# Swap by swap: an antibody Fv against p115

The target is General vesicular transport factor p115.

Target sequence: MNFLRGVMGGQQSSGVQPSGAETIQKLCDRVASSTLLDDRRDAVRALKSLSKKYRLEVGTQAMDHLLNVLQTDRADSEIIGYALDTLYNVLSNDAEEAGKS

Starting Fv, numbered sequentially along each chain: VH: DVQLQESGPSLVKPSQTLSLTCSVTGDSIEIDRWSWIRKFPGNRLEYMGFVDPEGESYYNPSLKSRISITRDTSKNQYYLDLNSVTTEDTATYYCANLYEAYWGQGTLVTVSA VL: DIVLTQSPATLSVTPGNSVSLSCRASQSYSKYFHWYQQKSHESPRLLIKYISQLMSGIPSRFSGSGSGTDFTLSINSVETEDFGMYFCQQGNRYSSTFGGGTKLEIK

Predicted starting complex, target first:
């Protein structure tokens, strides 16, 4: 699951919008590195929204970060709610993706 | 390499709807808050509102529901609609992502008969 | 709800001298307080975020400080490219406000 990290860190080609995987990695980095709760909360909220479209990428790239948020940001009900919603979206029993987690 | 570009009419008649588009390249509008800000003659800045990653919009109360900010993620664009304009809405309009400090170049919109 | 009052409205300075620009909030809010520069016919440029964090590419002669309701942008040894408008900004989760601006002009 870390083979994309080197690619994401190196290049944004074409000058159009980044891939879903690149965008998700940017958010994961913010969750991991920001010292400000509001910035982490906004990043997890964005991961929730992206999990509806990029379920596999969020599941593979963000899982550990979301689990860490559930352990470390427990005092904020909103970030916890977004993290749980994201996990629900990633882990739901959709027939297309049920066997991949 | 991120660019924001405002587009739309430069002249709008009073009582009409002012409609602007922000086209974003180099980053996705599916994340962050994407804002509209305007600068009046006399250099006062007014924050107008934003759209968030879930497509929810939040507005400056002074614009009292005559504002609408929307997005189209398939085009990577977001929009401003300002209804029932008057000459007091004459301003330079900017699209912006304030978290990343990205700003468009601004577009002057004149409201005049 | 938060009103940001910038002073002075205009500040005339000879290049090489140092200046301080003041911004006062109507109530103590948070560390989400930022400073922007805007030159004629340009978009605003973020100088300092979170009260005192200098943005990459901004000269070190700029610095920010403050707490509670009183915030200051300092420019040591003003250069000719520094003339223009300076705005403070403060936000919450759902809204943001800008101060009225300080015009920095050549004396």
């Amino acid at each position: 699951m870390n083979f994309l990290r080197g690619v994401m860190g190196g290049q944004q080609s074409s000058g159009v919008q980044p891939s879903g995987a690149e965008t998700i990695q940017k958010l994961c980095d913010r969750v991991a590195s920001s010292t400000l709760l509001d910035d982490r909360r906004d990043a997890v909220r964005a991961l929730k929204s992206l999990s509806k479209k990029y379920r596999l990428e969020v599941g593979t790239q963000a899982m550990d970060h979301l689990l860490n948020v559930l352990q470390t940001d427990r005092a904020d009900s909103e970030i916890i709610g977004y993290a749980l919603d994201t996990l629900y979206n990633v882990l739901s029993n959709d027939a297309e993706e049920a066997g991949k987690s | 390499d991120v660019q924001l570009q405002e587009s739309g009419p430069s002249l709008v008649k009073p009582s009409q709807t002012l409609s602007l588009t922000c086209s974003v390249t180099g980053d996705s509008i599916e994340i962050d808050r994407w804002s509209w800000i305007r600068k009046f003659p006399g250099n006062r800045l007014e924050y107008m509102g934003f759209v968030d990653p879930e497509g929810e919009s939040y507005y400056n109360p002074s614009l009292k529901s005559r504002i609408s900010i929307t997005r189209d993620t398939s085009k990577n664009q977001y929009y401003l609609d300002l209804n029932s304009v008057t000459t007091e809405d004459t301003a330079t309009y900017y699209c912006a992502n304030l978290y990343e400090a990205y700003w468009g170049q601004g577009t002057l919109v004149t409201v005049s008969a | 709800d938060i009103v940001l009052t910038q002073s002075p409205a205009t500040l005339s300075v000879t290049p090489g001298n140092s200046v301080s620009l003041s911004c006062r909030a109507s109530q103590s809010y948070s560390k989400y307080f930022h400073w922007y520069q805007q030159k004629s016919h340009e978009s605003p440029r973020l100088l300092i975020k979170y009260i005192s964090q200098l943005m990459s590419g901004i000269p070190s002669r700029f610095s920010g400080s403050g707490s509670g309701t009183d915030f200051t942008l300092s420019i040591n040894s003003v250069e000719t490219e520094d003339f223009g408008m300076y705005f403070c900004q403060q936000g919450n989760r759902y809204s943001s406000t800008f101060g009225g601006g300080t015009k920095l002009e050549i004396k």

All structures and binding changes here are predictions from a computational model, not measurements.

## VH G26V

What happens when valine replaces this CDR-H1 glycine?

Result: The mutant is far less likely to bind, by the model. VH G26 forms a backbone-to-backbone hydrogen bond with target V16, whereas the mutant cannot be placed reliably. The loop may need glycine's small size or flexibility.

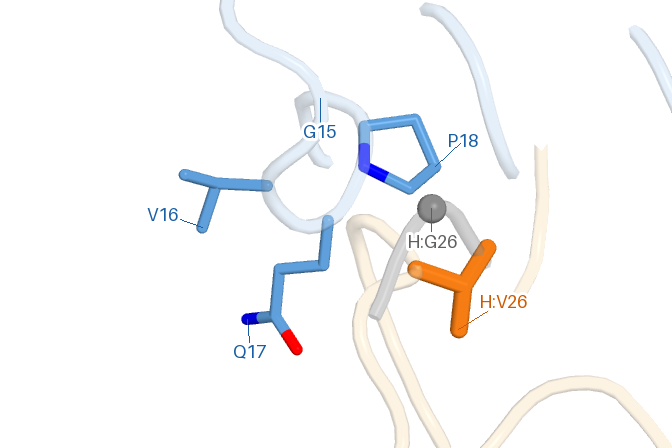
VH G26V overlaid on the earlier pose, with the old side chain gray, the new one orange, and target G15, V16, Q17 and P18 blue. Only one of the repeated predictions is pictured each time, with dashes for its possible hydrogen bonds; only those that persist from model to model count as bonds in the text.

## VL Q53E

Does a negative charge at this CDR-L2 position matter?

Result: The predicted chance of binding hardly moves, and the swap is not kept. Neither glutamine nor glutamate holds a lasting contact with the target, which probably explains the indifference.

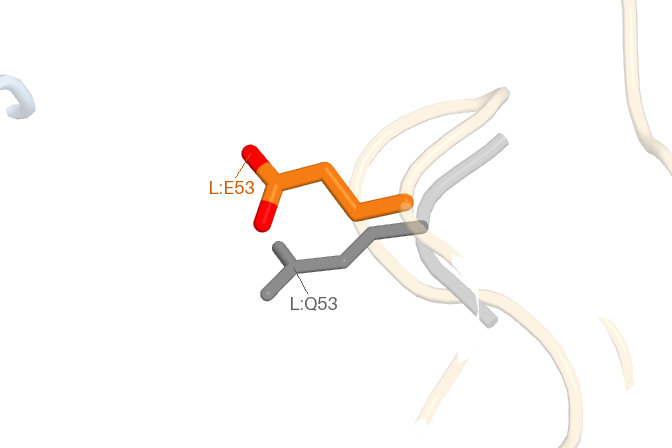
VL Q53E, with no target residue near enough to draw.

## VL Y50F

What does removing the hydroxyl from this CDR-L2 tyrosine do?

Result: By the model, binding becomes far less likely. VL Y50 rests against target L36 and hydrogen-bonds to target D39. Phenylalanine cannot make that bond, so a polar tip may matter, though the mutant's pose is too uncertain to confirm it.

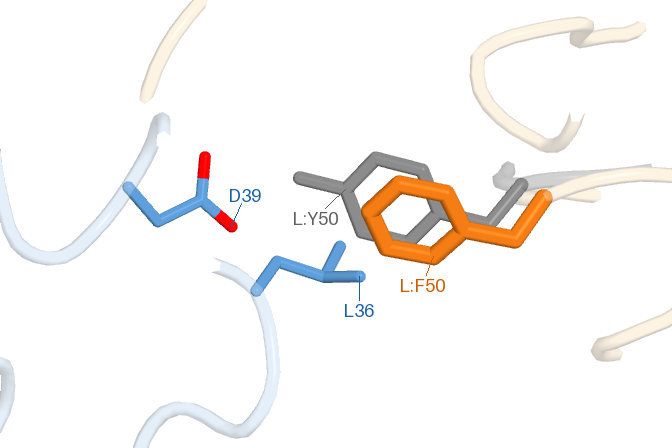
VL Y50F overlaid on the earlier pose, beside target L36 and D39.

## VL R93G

How does CDR-L3 fare with glycine in place of arginine?

Result: The model rates this mutant much less likely to bind and finds no dependable pose. VL R93 forms a salt bridge with target E78 while lying near the like-charged target R41. The bridge may outweigh that repulsion, or glycine may loosen the loop.

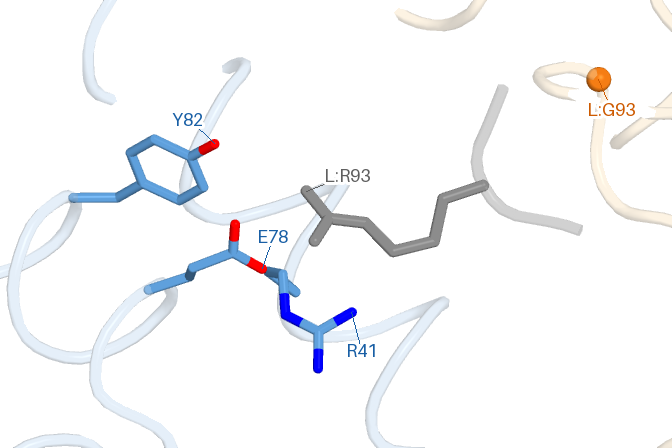
VL R93G overlaid on the earlier pose, beside target R41, E78 and Y82.

## VH D32E

What if this CDR-H1 acid grows by one carbon?

Result: Modelled binding becomes far less likely. VH D32 makes a salt bridge with target R30, and the mutant has no trustworthy placement. Since the charge is unchanged, side-chain length appears to matter.

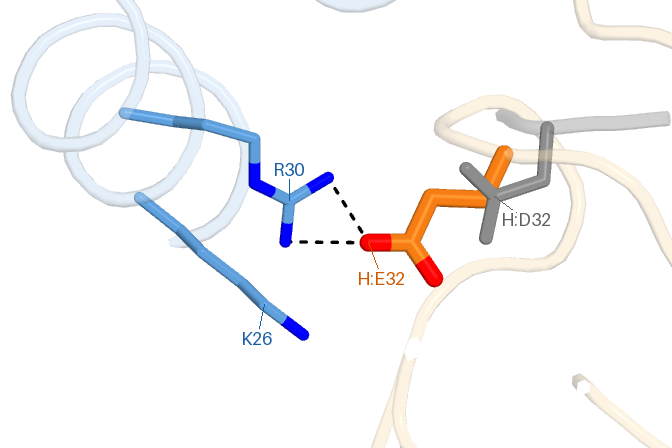
VH D32E with target K26 and R30.

## VH P53F

What follows when phenylalanine replaces the CDR-H2 proline?

Result: This mutant is more likely to bind, by the model, and replaces the start as the best design so far. Proline touches target A46, and its backbone hydrogen-bonds to target S49. Phenylalanine gives up that bond but lies against both target R45 and A46, and this wider reach may explain the gain.

Nearby, VH E30 gains packing and a hydrogen bond with target Y54. Meanwhile VH I31 and E54 lose some packing, and VH R33 nears the like-charged target R45.

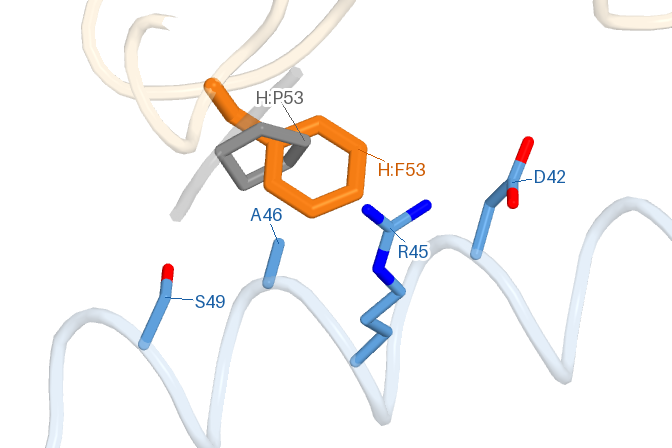
VH P53F with target D42, R45, A46 and S49.

## VH E100I

How does a hydrophobic side chain compare with this CDR-H3 acid?

Result: The swap lowers the predicted likelihood of binding. VH E100 forms salt bridges with target K26 and R30, while isoleucine only grazes target R30. The lost charge pairing seems to outweigh a regained hydrogen bond between VL Y50 and target D39.

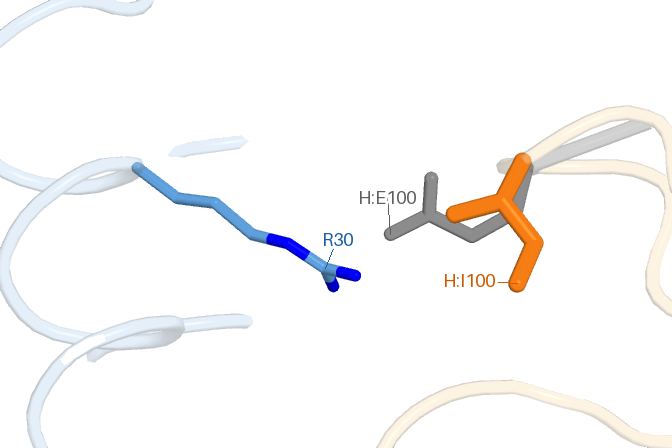
VH E100I near target R30, with the earlier binder overlaid on the new pose.

## VH Y99R

What does arginine do in place of this CDR-H3 tyrosine?

Result: Binding is more likely, by the model, so VH Y99R joins VH P53F in the best design so far. Tyrosine lies against target R30 and D39. Arginine forms salt bridges with target D39 and D42 and also packs against the latter.

Pairing with this acidic patch apparently compensates for sitting near the positive target R30. The gain also comes despite VH E30 losing target Y54 and VH E100 losing its bridge to target K26.

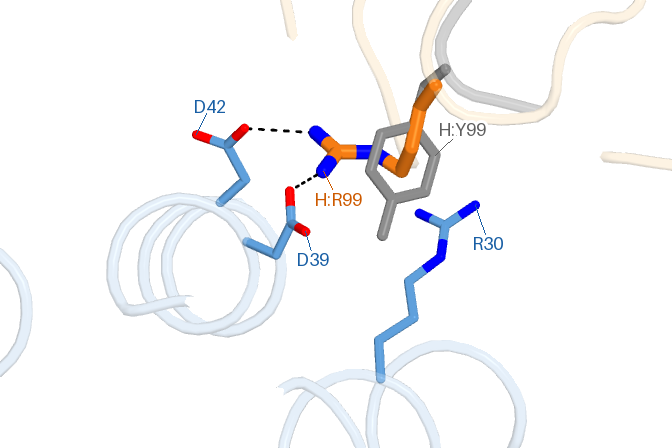
VH Y99R with target R30, D39 and D42.

## VL Y50R

What about the same exchange in CDR-L2?

Result: The model finds the mutant about as likely to bind, and tyrosine stays. In the best design so far, VL Y50 leans on target L36 without its earlier hydrogen bond. Arginine keeps that packing, so a ring seems dispensable. VH D32 and E100 lose their bridges to target R30, and the contacts do not explain why this costs so little.

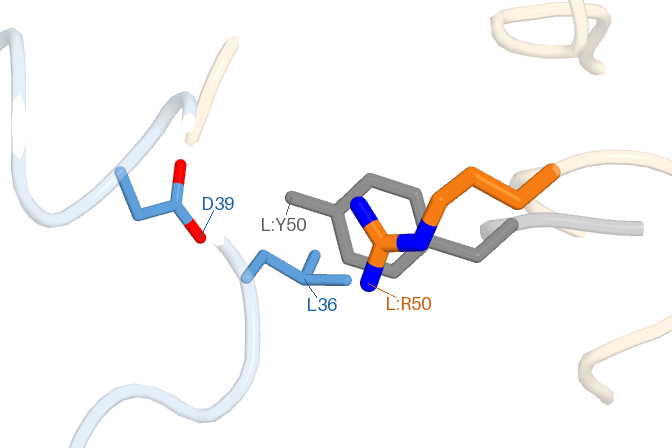
VL Y50R with target L36 and D39.

## VH D27W

How does CDR-H1 respond to tryptophan in place of aspartate?

Result: The mutant is less likely to bind, by the model. Both side chains pack against target K26, but only aspartate forms a salt bridge with it. Bulk seems a poor substitute for charge here.

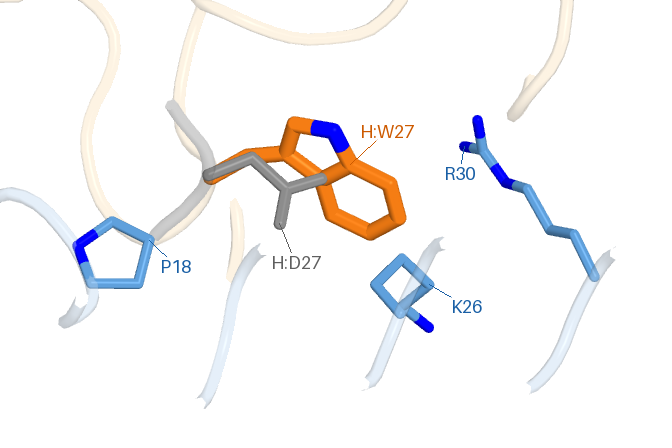
VH D27W near target P18, K26 and R30, with the earlier binder overlaid on the new pose.

## VH D32E with VH P53F/Y99R

How does the longer CDR-H1 acid behave in the best design so far?

Result: Its predicted chance of binding falls. Glutamate keeps the salt bridge to target R30, but VH E100 loses its own, and VH R99 loses its bridge to target D42. The extra length may unsettle the surrounding network of charges.

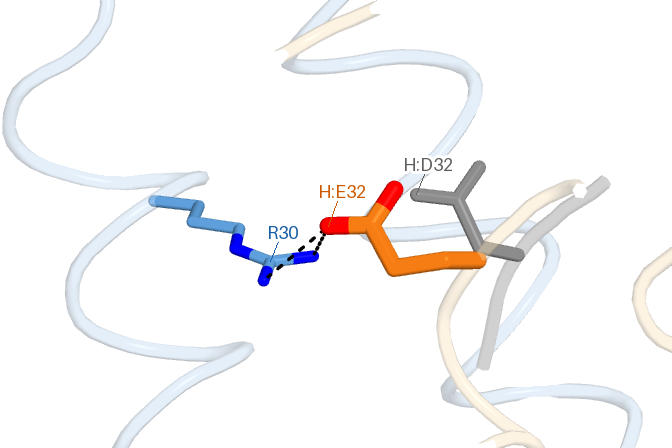
VH D32E with target R30.

## VH F53E

What if glutamate replaces the CDR-H2 phenylalanine?

Result: By the model, binding is about equally likely, and phenylalanine stays. Both pack against target D42 and A46. Glutamate trades packing against target R45 for a salt bridge and restores the backbone hydrogen bond to target S49, but brings its charge near the acidic target D42. These effects may cancel.

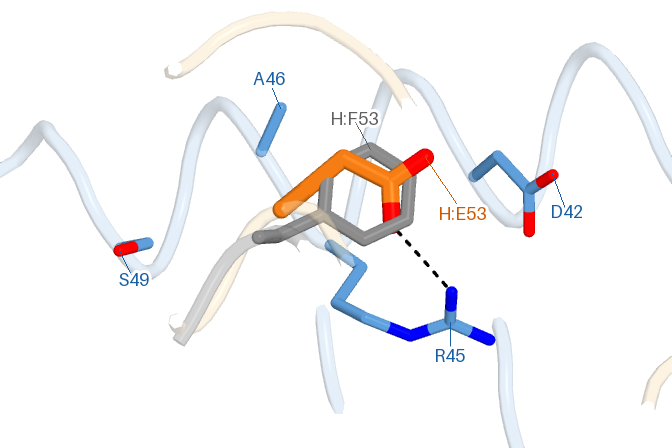
VH F53E with target D42, R45, A46 and S49.

## VH G26D

How does aspartate compare with glycine in CDR-H1?

Result: The model makes this mutant less likely to bind. Glycine now only brushes the target loop from G15 to P18. Aspartate adds no firm contact there, and VH E100 loses its bridge to target R30. As with valine, a side chain may disturb the shape of CDR-H1.

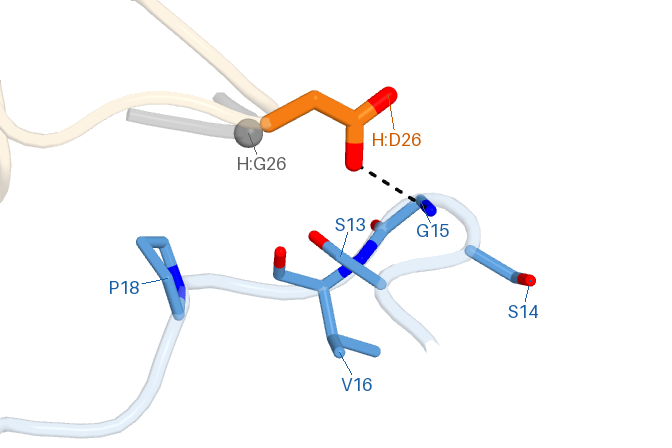
VH G26D with target S13, S14, G15, V16 and P18.

## VH D27Y

What does tyrosine do in place of this CDR-H1 aspartate?

Result: Binding is predicted to be less likely. Tyrosine stays against target K26 and adds a hydrogen bond to target R30, but the salt bridge disappears and the binder shifts. Together with tryptophan, this suggests that target K26 prefers an acidic partner.

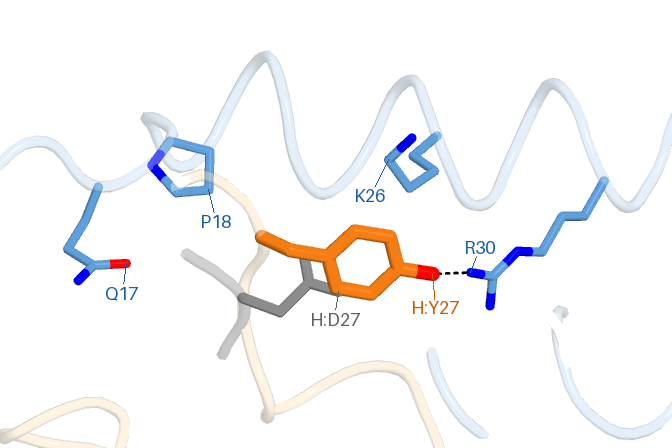
VH D27Y with target Q17, P18, K26 and R30.

## VH S28G

What comes of trimming this CDR-H1 serine to glycine?

Result: The mutant is far less likely to bind, by the model. Serine only skims target Q17, P18 and T23, and glycine skims target P18 alone. Contacts elsewhere are both gained and lost, with nothing clearly explaining so large a drop. Glycine may leave the loop too flexible.

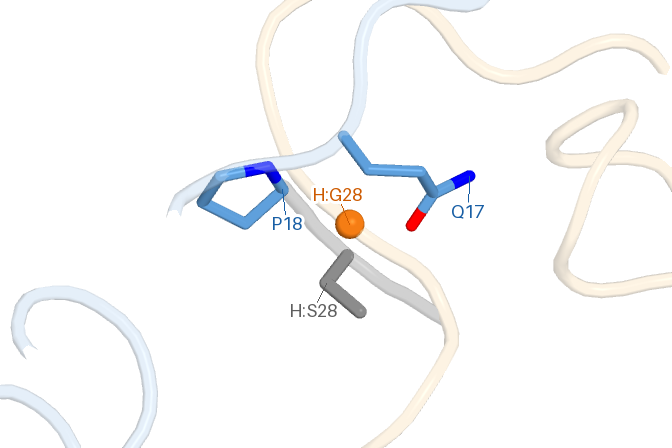
VH S28G near target Q17 and P18, with the earlier binder overlaid on the new pose.

## VH D52Y

What happens when this CDR-H2 aspartate becomes tyrosine?

Result: The modelled likelihood of binding drops sharply. A salt bridge with target R45 gives way to packing against target D42. The binder moves, and VH E30 loses its hold on target L50 and K53. VH E56 takes up a bridge to target R45, so tyrosine's bulk may matter as well as the lost charge.

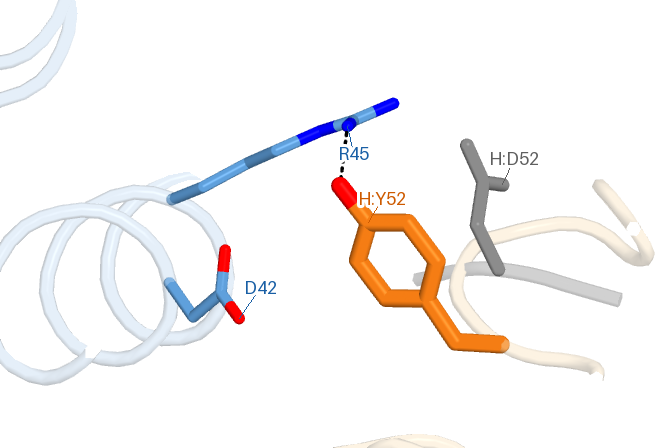
VH D52Y with target D42 and R45.

## VH P53F/Y99R

The best design overall carries VH P53F/Y99R. By the model, it is far more likely to bind than the start, and its interface is predicted with moderate confidence.

Final sequence: VH: DVQLQESGPSLVKPSQTLSLTCSVTGDSIEIDRWSWIRKFPGNRLEYMGFVDFEGESYYNPSLKSRISITRDTSKNQYYLDLNSVTTEDTATYYCANLREAYWGQGTLVTVSA VL: DIVLTQSPATLSVTPGNSVSLSCRASQSYSKYFHWYQQKSHESPRLLIKYISQLMSGIPSRFSGSGSGTDFTLSINSVETEDFGMYFCQQGNRYSSTFGGGTKLEIK

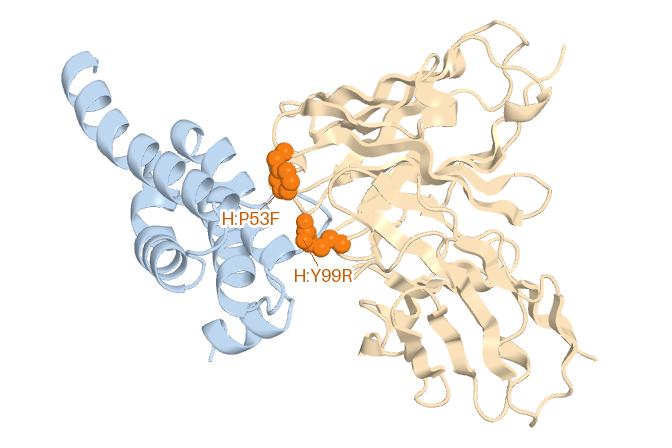
The whole final complex, with the target pale blue, the binder pale orange and the VH P53F/Y99R side chains as orange spheres.

## What p115 wants from a binder

The predictions favor charges matched to each patch of the target's helices. Acids at VH 27, 32, 52 and 100 meet target K26, R30 and R45, with aspartate preferred over glutamate at VH 32. Arginine at VH 99 pairs with target D39 and D42, and arginine at VL 93 with target E78.

At VH 53, they favor a side chain that reaches target R45, whether phenylalanine or glutamate. At VL 50, tyrosine or arginine can cover target L36, while phenylalanine fares badly in the starting design.

By the model, avoid replacing salt-bridging acids at VH 27, 52 and 100 with aromatic or hydrophobic residues. Keep VH G26 and S28, which appear to matter more than their light contacts suggest.